Design review of a minibinder against a bacterial nucleotidyl transferase domain protein

The target was a bacterial protein containing a polymerase nucleotidyl transferase domain. Its site spanned helices, strands and loops, and combined aromatic and aliphatic side chains with both acidic and basic ones.

Target sequence: MRRSKLQESILSMVEMKRIEALGRQIADRFRPERIILFGSYANGQPTEDSDVDLLVILPFEGYPFRVASAILSATNPDFAVDVLARTPEQIEQRLALGNDFIQEILEQGKVLHEATNAGMGK

Starting binder, 67 residues: MSEEARKFLEELSKGKMPEEIAKKFKKEYREDPAFEKLKKAVLESVPESEKILIRAMLMMFRSYLKQ

Co-folded model of the target and the binder:
């Protein structure tokens, strides 16, 4: 049976397999320690207006929004994606200050990628 | 354009960083209904070529809003 253009128009939400493929693109190009899906796509209640929300944990210097912009520019997804970039140290600092936004992401988000050696060793 | 979207864009034009801008907003703008409304209004007001950067700045701004 052929899918109609009307059916595709009604079902404008992003499929999980496309989100996972984006996660692999980011992992291949940026070698993050972890990628975590959060927001409505992680909790199972996205709407047609929902963006895909990603936390990308990787080492970097400089402003996080420039790194997030670089990730989006390099992968150029054809669906709406927001990226929050943080270093591992920034994650630890935010948790120590009691930042419940980051804590909720880490506790309730869906891990899309995790490096096999994610240790904070020397 | 909403007053909050105008405020966000004005602060950016003054060279303020997203963390500094977050100090001027109520914490409710971190939560989905308010944040999504703010984000939509801001993005509709900027050229397509700037939207990637502005999205990234909005997420950083969101992460600095108080609990």
């Amino acid at each position: 049976m052929r899918r109609s253009k009307l059916q595709e128009s009604i079902l404008s939400m992003v499929e999980m397999k496309r989100i996972e493929a984006l996660g692999r693109q980011i992992a291949d190009r940026f070698r993050p320690e972890r990628i975590i899906l959060f927001g409505s796509y992680a909790n199972g209640q996205p709407t047609e207006d929902s963006d895909v929300d990603l936390l990308v944990i990787l080492p970097f210097e400089g402003y996080p929004f420039r790194v997030a912009s670089a990730i989006l520019s390099a992968t150029n997804p054809d669906f709406a994606v927001d990226v929050l970039a943080r270093t591992p140290e920034q994650i630890e600092q935010r948790l120590a200050l009691g930042n419940d936004f980051i804590q909720e992401i880490l506790e309730q988000g869906k891990v899309l990628h995790e490096a096999t050696n994610a240790g904070m060793g020397k | 354009m909403s007053e909050e979207a105008r405020k966000f864009l004005e602060e950016l034009s003054k060279g303020k960083m997203p963390e500094e801008i977050a100090k001027k907003f109520k914490k409710e703008y971190r939560e989905d209904p308010a944040f999504e409304k703010l984000k939509k209004a801001v993005l509709e007001s900027v050229p397509e070529s700037e939207k990637i950067l502005i999205r990234a700045m909005l997420m950083m701004f969101r992460s600095y809003l108080k609990q």

The binder met the target mainly through its fourth helix. Several hydrophobic binder residues gathered around target Phe65, basic ones faced target Asp51 and Asp82, and the end of the helix lay near target Arg86, Arg94 and Phe101. All structures and outcomes here were computed, not measured. Each mutant was made from the running best, initially the starting binder, and compared with it.

L53I changed a fourth-helix leucine that rested against target Phe65. Predicted binding was far weaker, and the mutant could not be placed reliably on the target. Isoleucine branches closer to the backbone, which may have suited the helix or its fit against the ring less well.

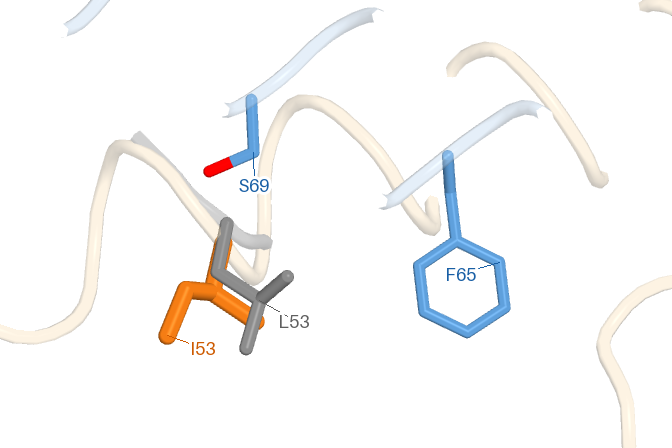
L53I overlaid on the earlier pose, with the old side chain in gray, the new one in orange, and target Phe65 and Ser69 in blue. Throughout, dashed lines are the polar contacts of just the one model drawn; the discussion ignores those that don't recur across predictions.

R62W replaced a fourth-helix arginine that lay against target Phe101. The mutant came out behind in the prediction. Tryptophan still touched Phe101, but binder Ser63 lost its contact with that ring, and binder Met59 lost target Phe38 and Val83. The bulky indole probably disturbed its neighbors' packing.

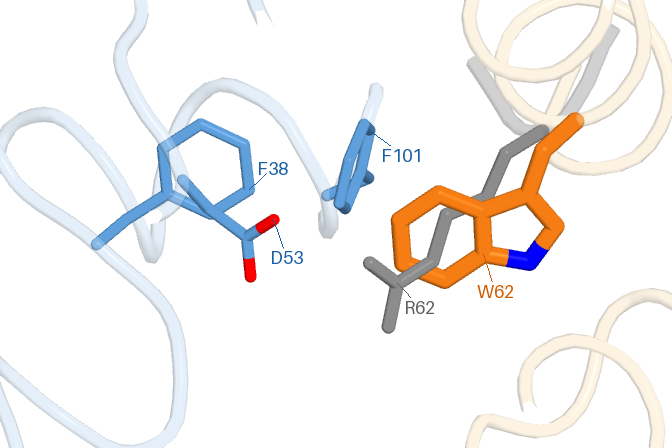
R62W with target Phe38, Asp53 and Phe101.

K39N altered the third-helix lysine that formed salt bridges with target Asp51 and Asp82. It was expected to reduce affinity greatly, and no dependable complex emerged. Short, neutral asparagine presumably could not replace a positive charge reaching toward those carboxylates.

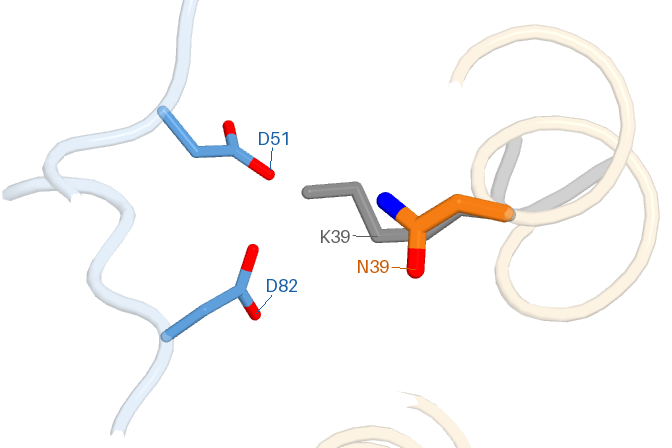
K39N overlaid on the earlier pose, beside target Asp51 and Asp82.

M59E put glutamate in place of the fourth-helix methionine that touched target Phe38, Asp82 and Val83. This mutant fell far behind in the prediction, with its placement uncertain. A likely cost was bringing a negative charge into a partly hydrophobic spot next to target Asp82.

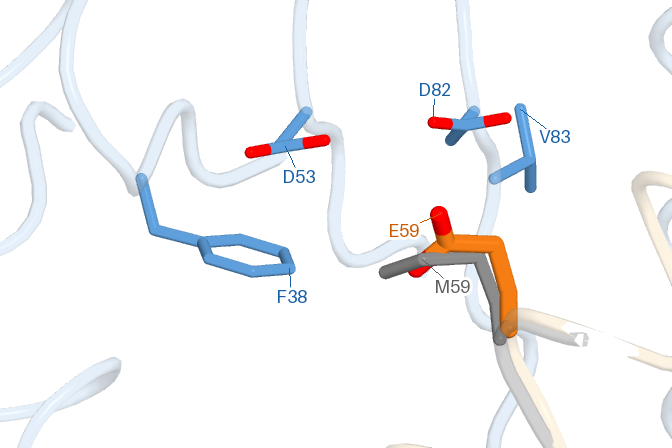
M59E overlaid on the earlier pose, with target Phe38, Asp53, Asp82 and Val83.

M59W exchanged the same methionine, lying against target Phe38, Asp82 and Val83, for tryptophan. Predicted binding was much weaker. There was no trustworthy structure to inspect, but hydrophobicity alone seemed insufficient here, and a rigid double ring may not have fitted where a flexible chain did.

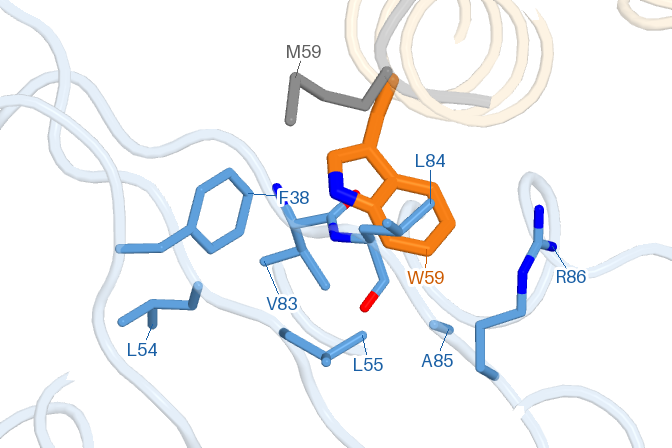
M59W overlaid on the earlier pose, among target residues including Phe38, Val83 and Leu84.

K39Y substituted tyrosine for the binder lysine paired with target Asp51 and Asp82. The prediction put it far behind and did not settle on a binding arrangement. Since a small and a large neutral residue had fared alike, loss of the positive charge was the simplest explanation.

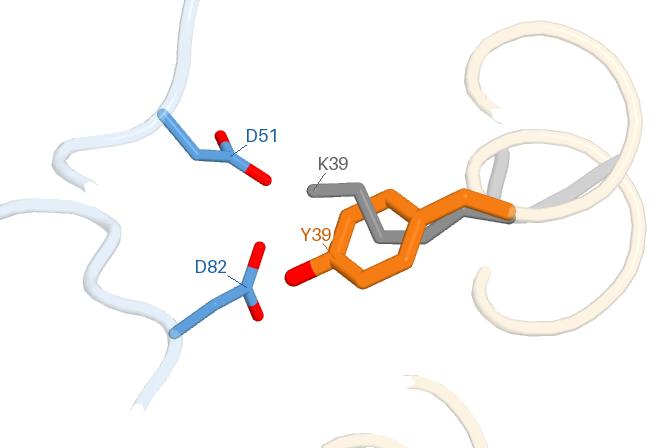
K39Y overlaid on the earlier pose, beside target Asp51 and Asp82.

Y64I changed the tyrosine near the end of the fourth helix, which leaned on target Arg86 and Arg94. A large reduction in affinity was expected, and the mutant's contacts could not be established. An aromatic face can lie along arginine side chains, but isoleucine's branching near the helix backbone may have mattered more than the missing ring.

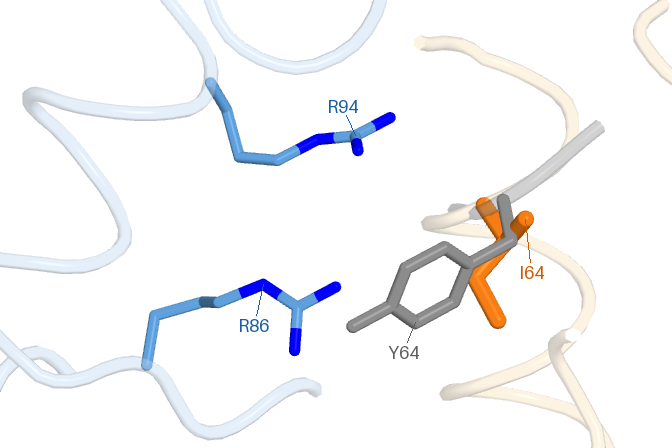
Y64I overlaid on the earlier pose, near target Arg86 and Arg94.

R62N shortened the binder side chain resting on target Phe101 from arginine to asparagine. Predicted binding weakened sharply, leaving no credible docked model. Together with the tryptophan result, this suggested that the position suited a long, flexible, positive residue, perhaps helped by nearby target Asp53.

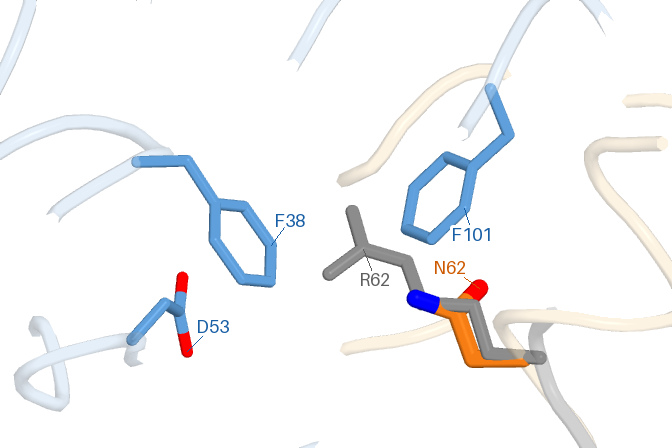
R62N overlaid on the earlier pose, with target Phe38, Asp53 and Phe101.

S63Y replaced a fourth-helix serine that touched target Leu84 and Phe101, hydrogen bonded to Arg86, and made backbone hydrogen bonds with Arg94 and Asn99. It came out far behind in the prediction, with no reliable orientation on the target. So closely surrounded a position probably lacked room for tyrosine.

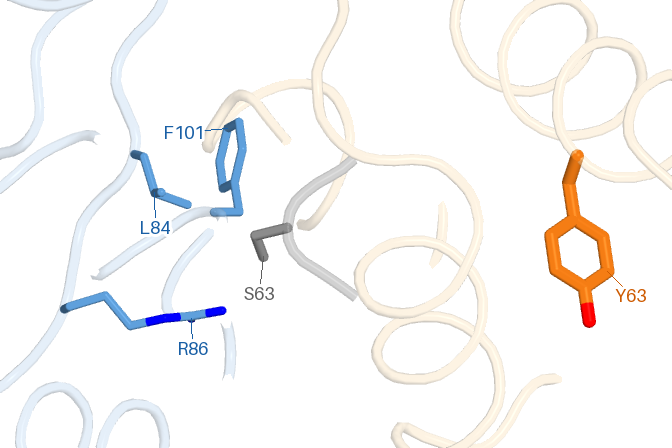
S63Y overlaid on the earlier pose, with target Leu84, Arg86 and Phe101.

A56S added a hydroxyl to the fourth-helix alanine nestled against target Phe65, Ala68 and Ser69. Predicted binding was stronger, and this mutant became the running best. Serine kept those contacts and added a hydrogen bond to the backbone of target Ser69. It was apparently small enough to preserve the close approach of the helices while supplying a polar link between them.

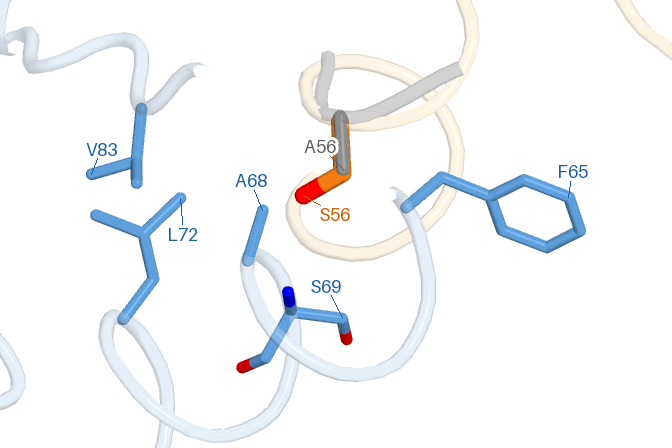
A56S with target Phe65, Ala68, Ser69, Leu72 and Val83.

M60W, made with Ser56 in place, changed the fourth-helix methionine that sat against target Pro64 and Phe65. The mutation was expected to reduce affinity. Tryptophan retained those partners and reached target Arg86, while binder Arg55 gained packing against target Asp82. However, binder Ser63 lost its backbone hydrogen bond with target Arg94, so accommodating the ring may have cost more than the added contact returned.

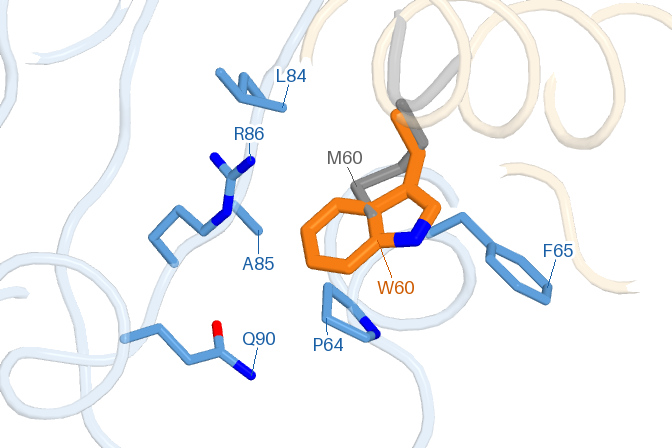
M60W among target residues including Pro64, Phe65 and Arg86.

L53M gave the binder an unbranched methionine where leucine touched target Phe65. Predicted binding was essentially unchanged, and leucine stayed. Methionine reached target Ser69 as well as Phe65, to no evident benefit. Its tolerance supported the idea that isoleucine's shape had been the problem at this position.

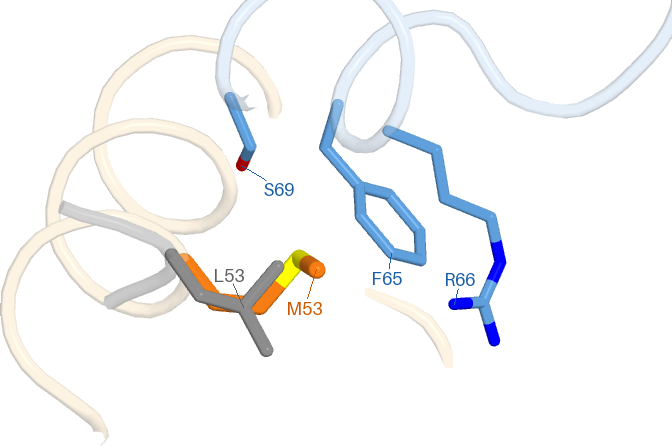
L53M with target Phe65, Arg66 and Ser69.

M59F introduced phenylalanine for the methionine that, in the running best, contacted target Phe38, Asp82 and Leu84. The mutant finished far behind in the prediction, and its bound geometry was unresolved. With an acid and both aromatic replacements disfavored, the position appeared to need a slender, adaptable, nonpolar chain.

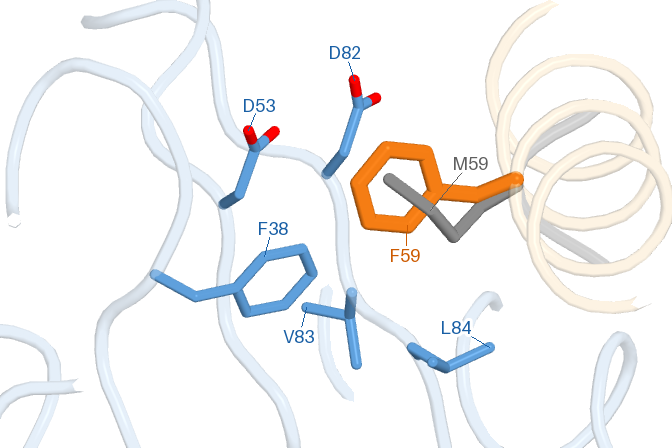
M59F with target Phe38, Asp53, Asp82, Val83 and Leu84.

M60D placed aspartate where binder Met60 lay against target Pro64 and Phe65. Predicted binding was far stronger, and the mutation joined A56S in the running best. Aspartate gave up Pro64, kept Phe65 and formed a salt bridge with target Arg86. Elsewhere, binder Arg55 gained packing against target Asp82, and binder Tyr64 lost contact with target Arg94. Tryptophan had also reached Arg86 and produced the Arg55 contact, so pairing with the arginine's charge was the likelier source of the gain.

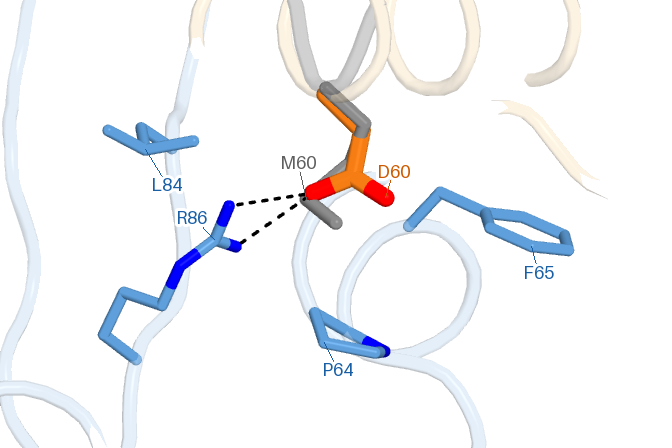
M60D with target Pro64, Phe65, Leu84 and Arg86.

Y64L replaced a binder tyrosine that by now only grazed target Arg86. The prediction was about level, and the mutation was not kept. Leucine likewise just brushed Arg86, while contacts shifted elsewhere, with binder Arg30 and Arg62 replacing Lys66 against target Phe101. Leucine suits helices better than isoleucine, but the contrast with Y64I could also have reflected the tyrosine's smaller role in this background.

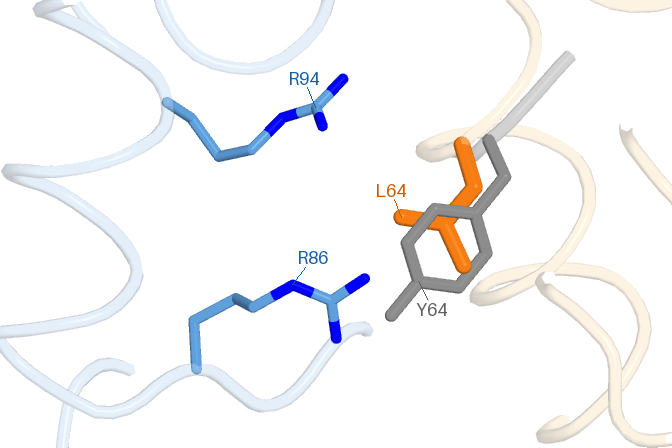
Y64L with target Arg86 and Arg94.

M17R changed a binder loop methionine that touched target Tyr63 and Phe65. Expected affinity hardly moved, so methionine remained. Arginine kept Tyr63 but lost Phe65, and among other shifts binder Gln67 lost a hydrogen bond to target Arg94. Arginine's long chain may have been an adequate substitute against the tyrosine ring.

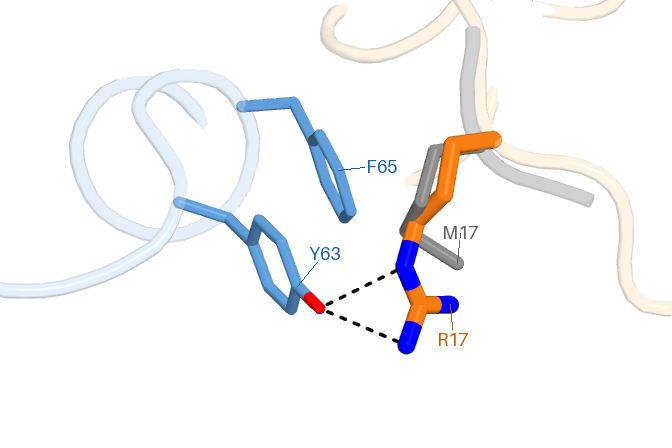
M17R with target Tyr63 and Phe65.

P18T substituted threonine for the second-helix proline that met target Phe65. This mutant came out behind in the prediction. Threonine made no consistent contact with the target, although binder Tyr64 regained target Arg94. Proline's ring probably offered a compact surface for Phe65 and may also have steadied the start of the helix.

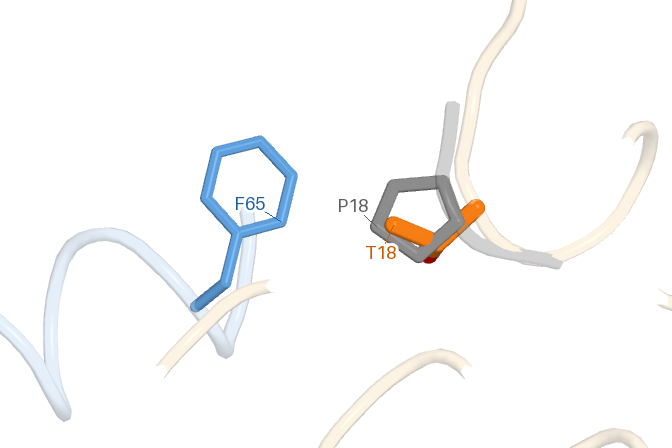
P18T with target Phe65.

L53M was tried again, now alongside Ser56 and Asp60, at the leucine lying against target Phe65. Once more, predicted binding stayed about the same and leucine was retained. Methionine again touched target Phe65 and Ser69, suggesting that its extra reach added little in either background.

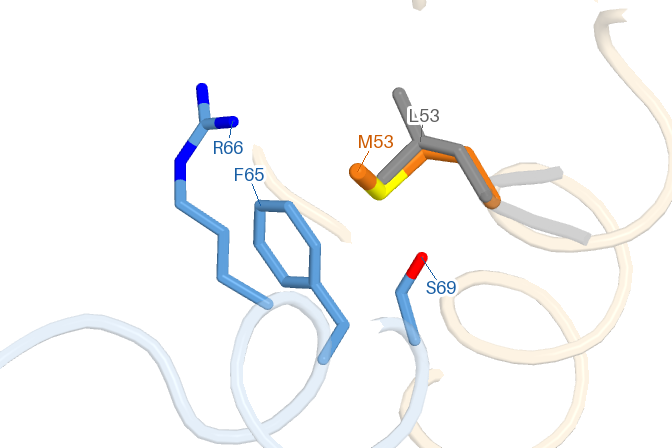
L53M beside target Phe65, Arg66 and Ser69.

S63D put aspartate at the binder serine that contacted target Leu84 and Phe101 and hydrogen bonded to Arg86. It was expected to enhance affinity and was carried forward. Aspartate preserved the packing and formed salt bridges with target Arg86 and Arg94. Binder Met59 also gained contact with target Val83, and binder Asp60 a hydrogen bond to the backbone of target Phe65, while binder Gln67 lost its hydrogen bond to Arg94. Unlike tyrosine, a compact acid could plausibly fit the space and complement the surrounding positive charge.

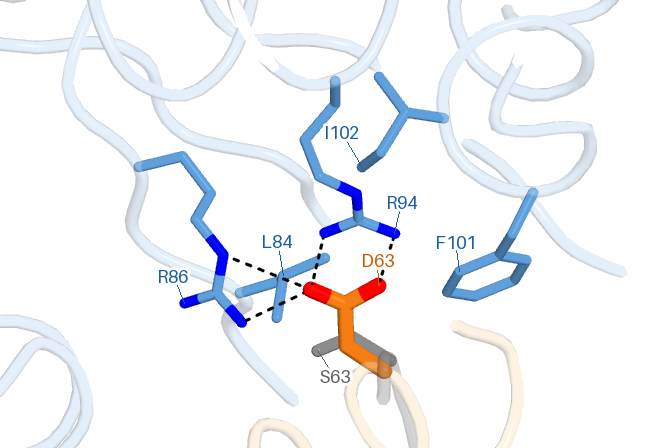
S63D with target Leu84, Arg86, Arg94, Phe101 and Ile102.

The best design overall combined A56S, M60D and S63D. It came out far ahead of the starting binder in the prediction, with a confidently modelled interface.

Final sequence: MSEEARKFLEELSKGKMPEEIAKKFKKEYREDPAFEKLKKAVLESVPESEKILIRSMLMDFRDYLKQ

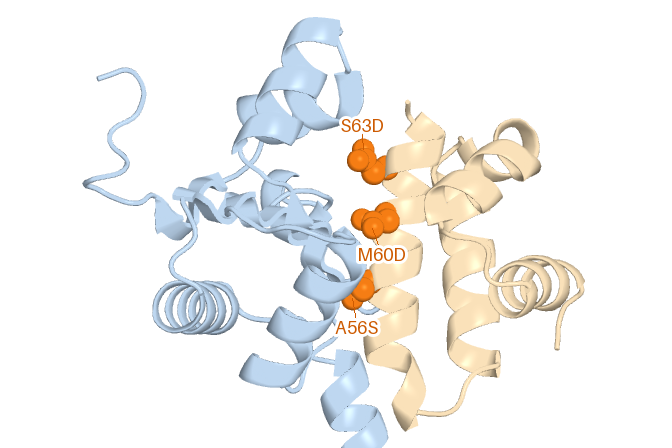
The whole final complex, with the target in pale blue, the binder in pale orange and the side chains that differ from the start as orange spheres.

The predictions favored a binder that matched the site's charged regions separately. Target Arg86 and Arg94 were best met by short acids at binder positions 60 and 63, where large aromatics were disfavored. Target Asp51 and Asp82 were met by binder Lys39 and Arg55. Neutral replacements for Lys39 greatly weakened predicted binding, as did an acid at position 59, while the role of Arg55 rested on modelled contacts alone.

Around target Phe65, the favored surface was largely nonpolar, with proline at binder position 18 and leucine or methionine, but not isoleucine, at 53. Untested binder Met57 also touched that ring, and untested Ile52 covered target Ser69 and Leu72. Position 56 did best with a small serine able to hydrogen bond to the target backbone. Positions 17 and 64 tolerated arginine and leucine, respectively, once Ser56 and Asp60 were present. The predictions also favored keeping flexible Met59 against the target's strand and Arg62 against target Phe101, and avoiding new bulky rings or isoleucine substitutions at the tested positions along the binding helix.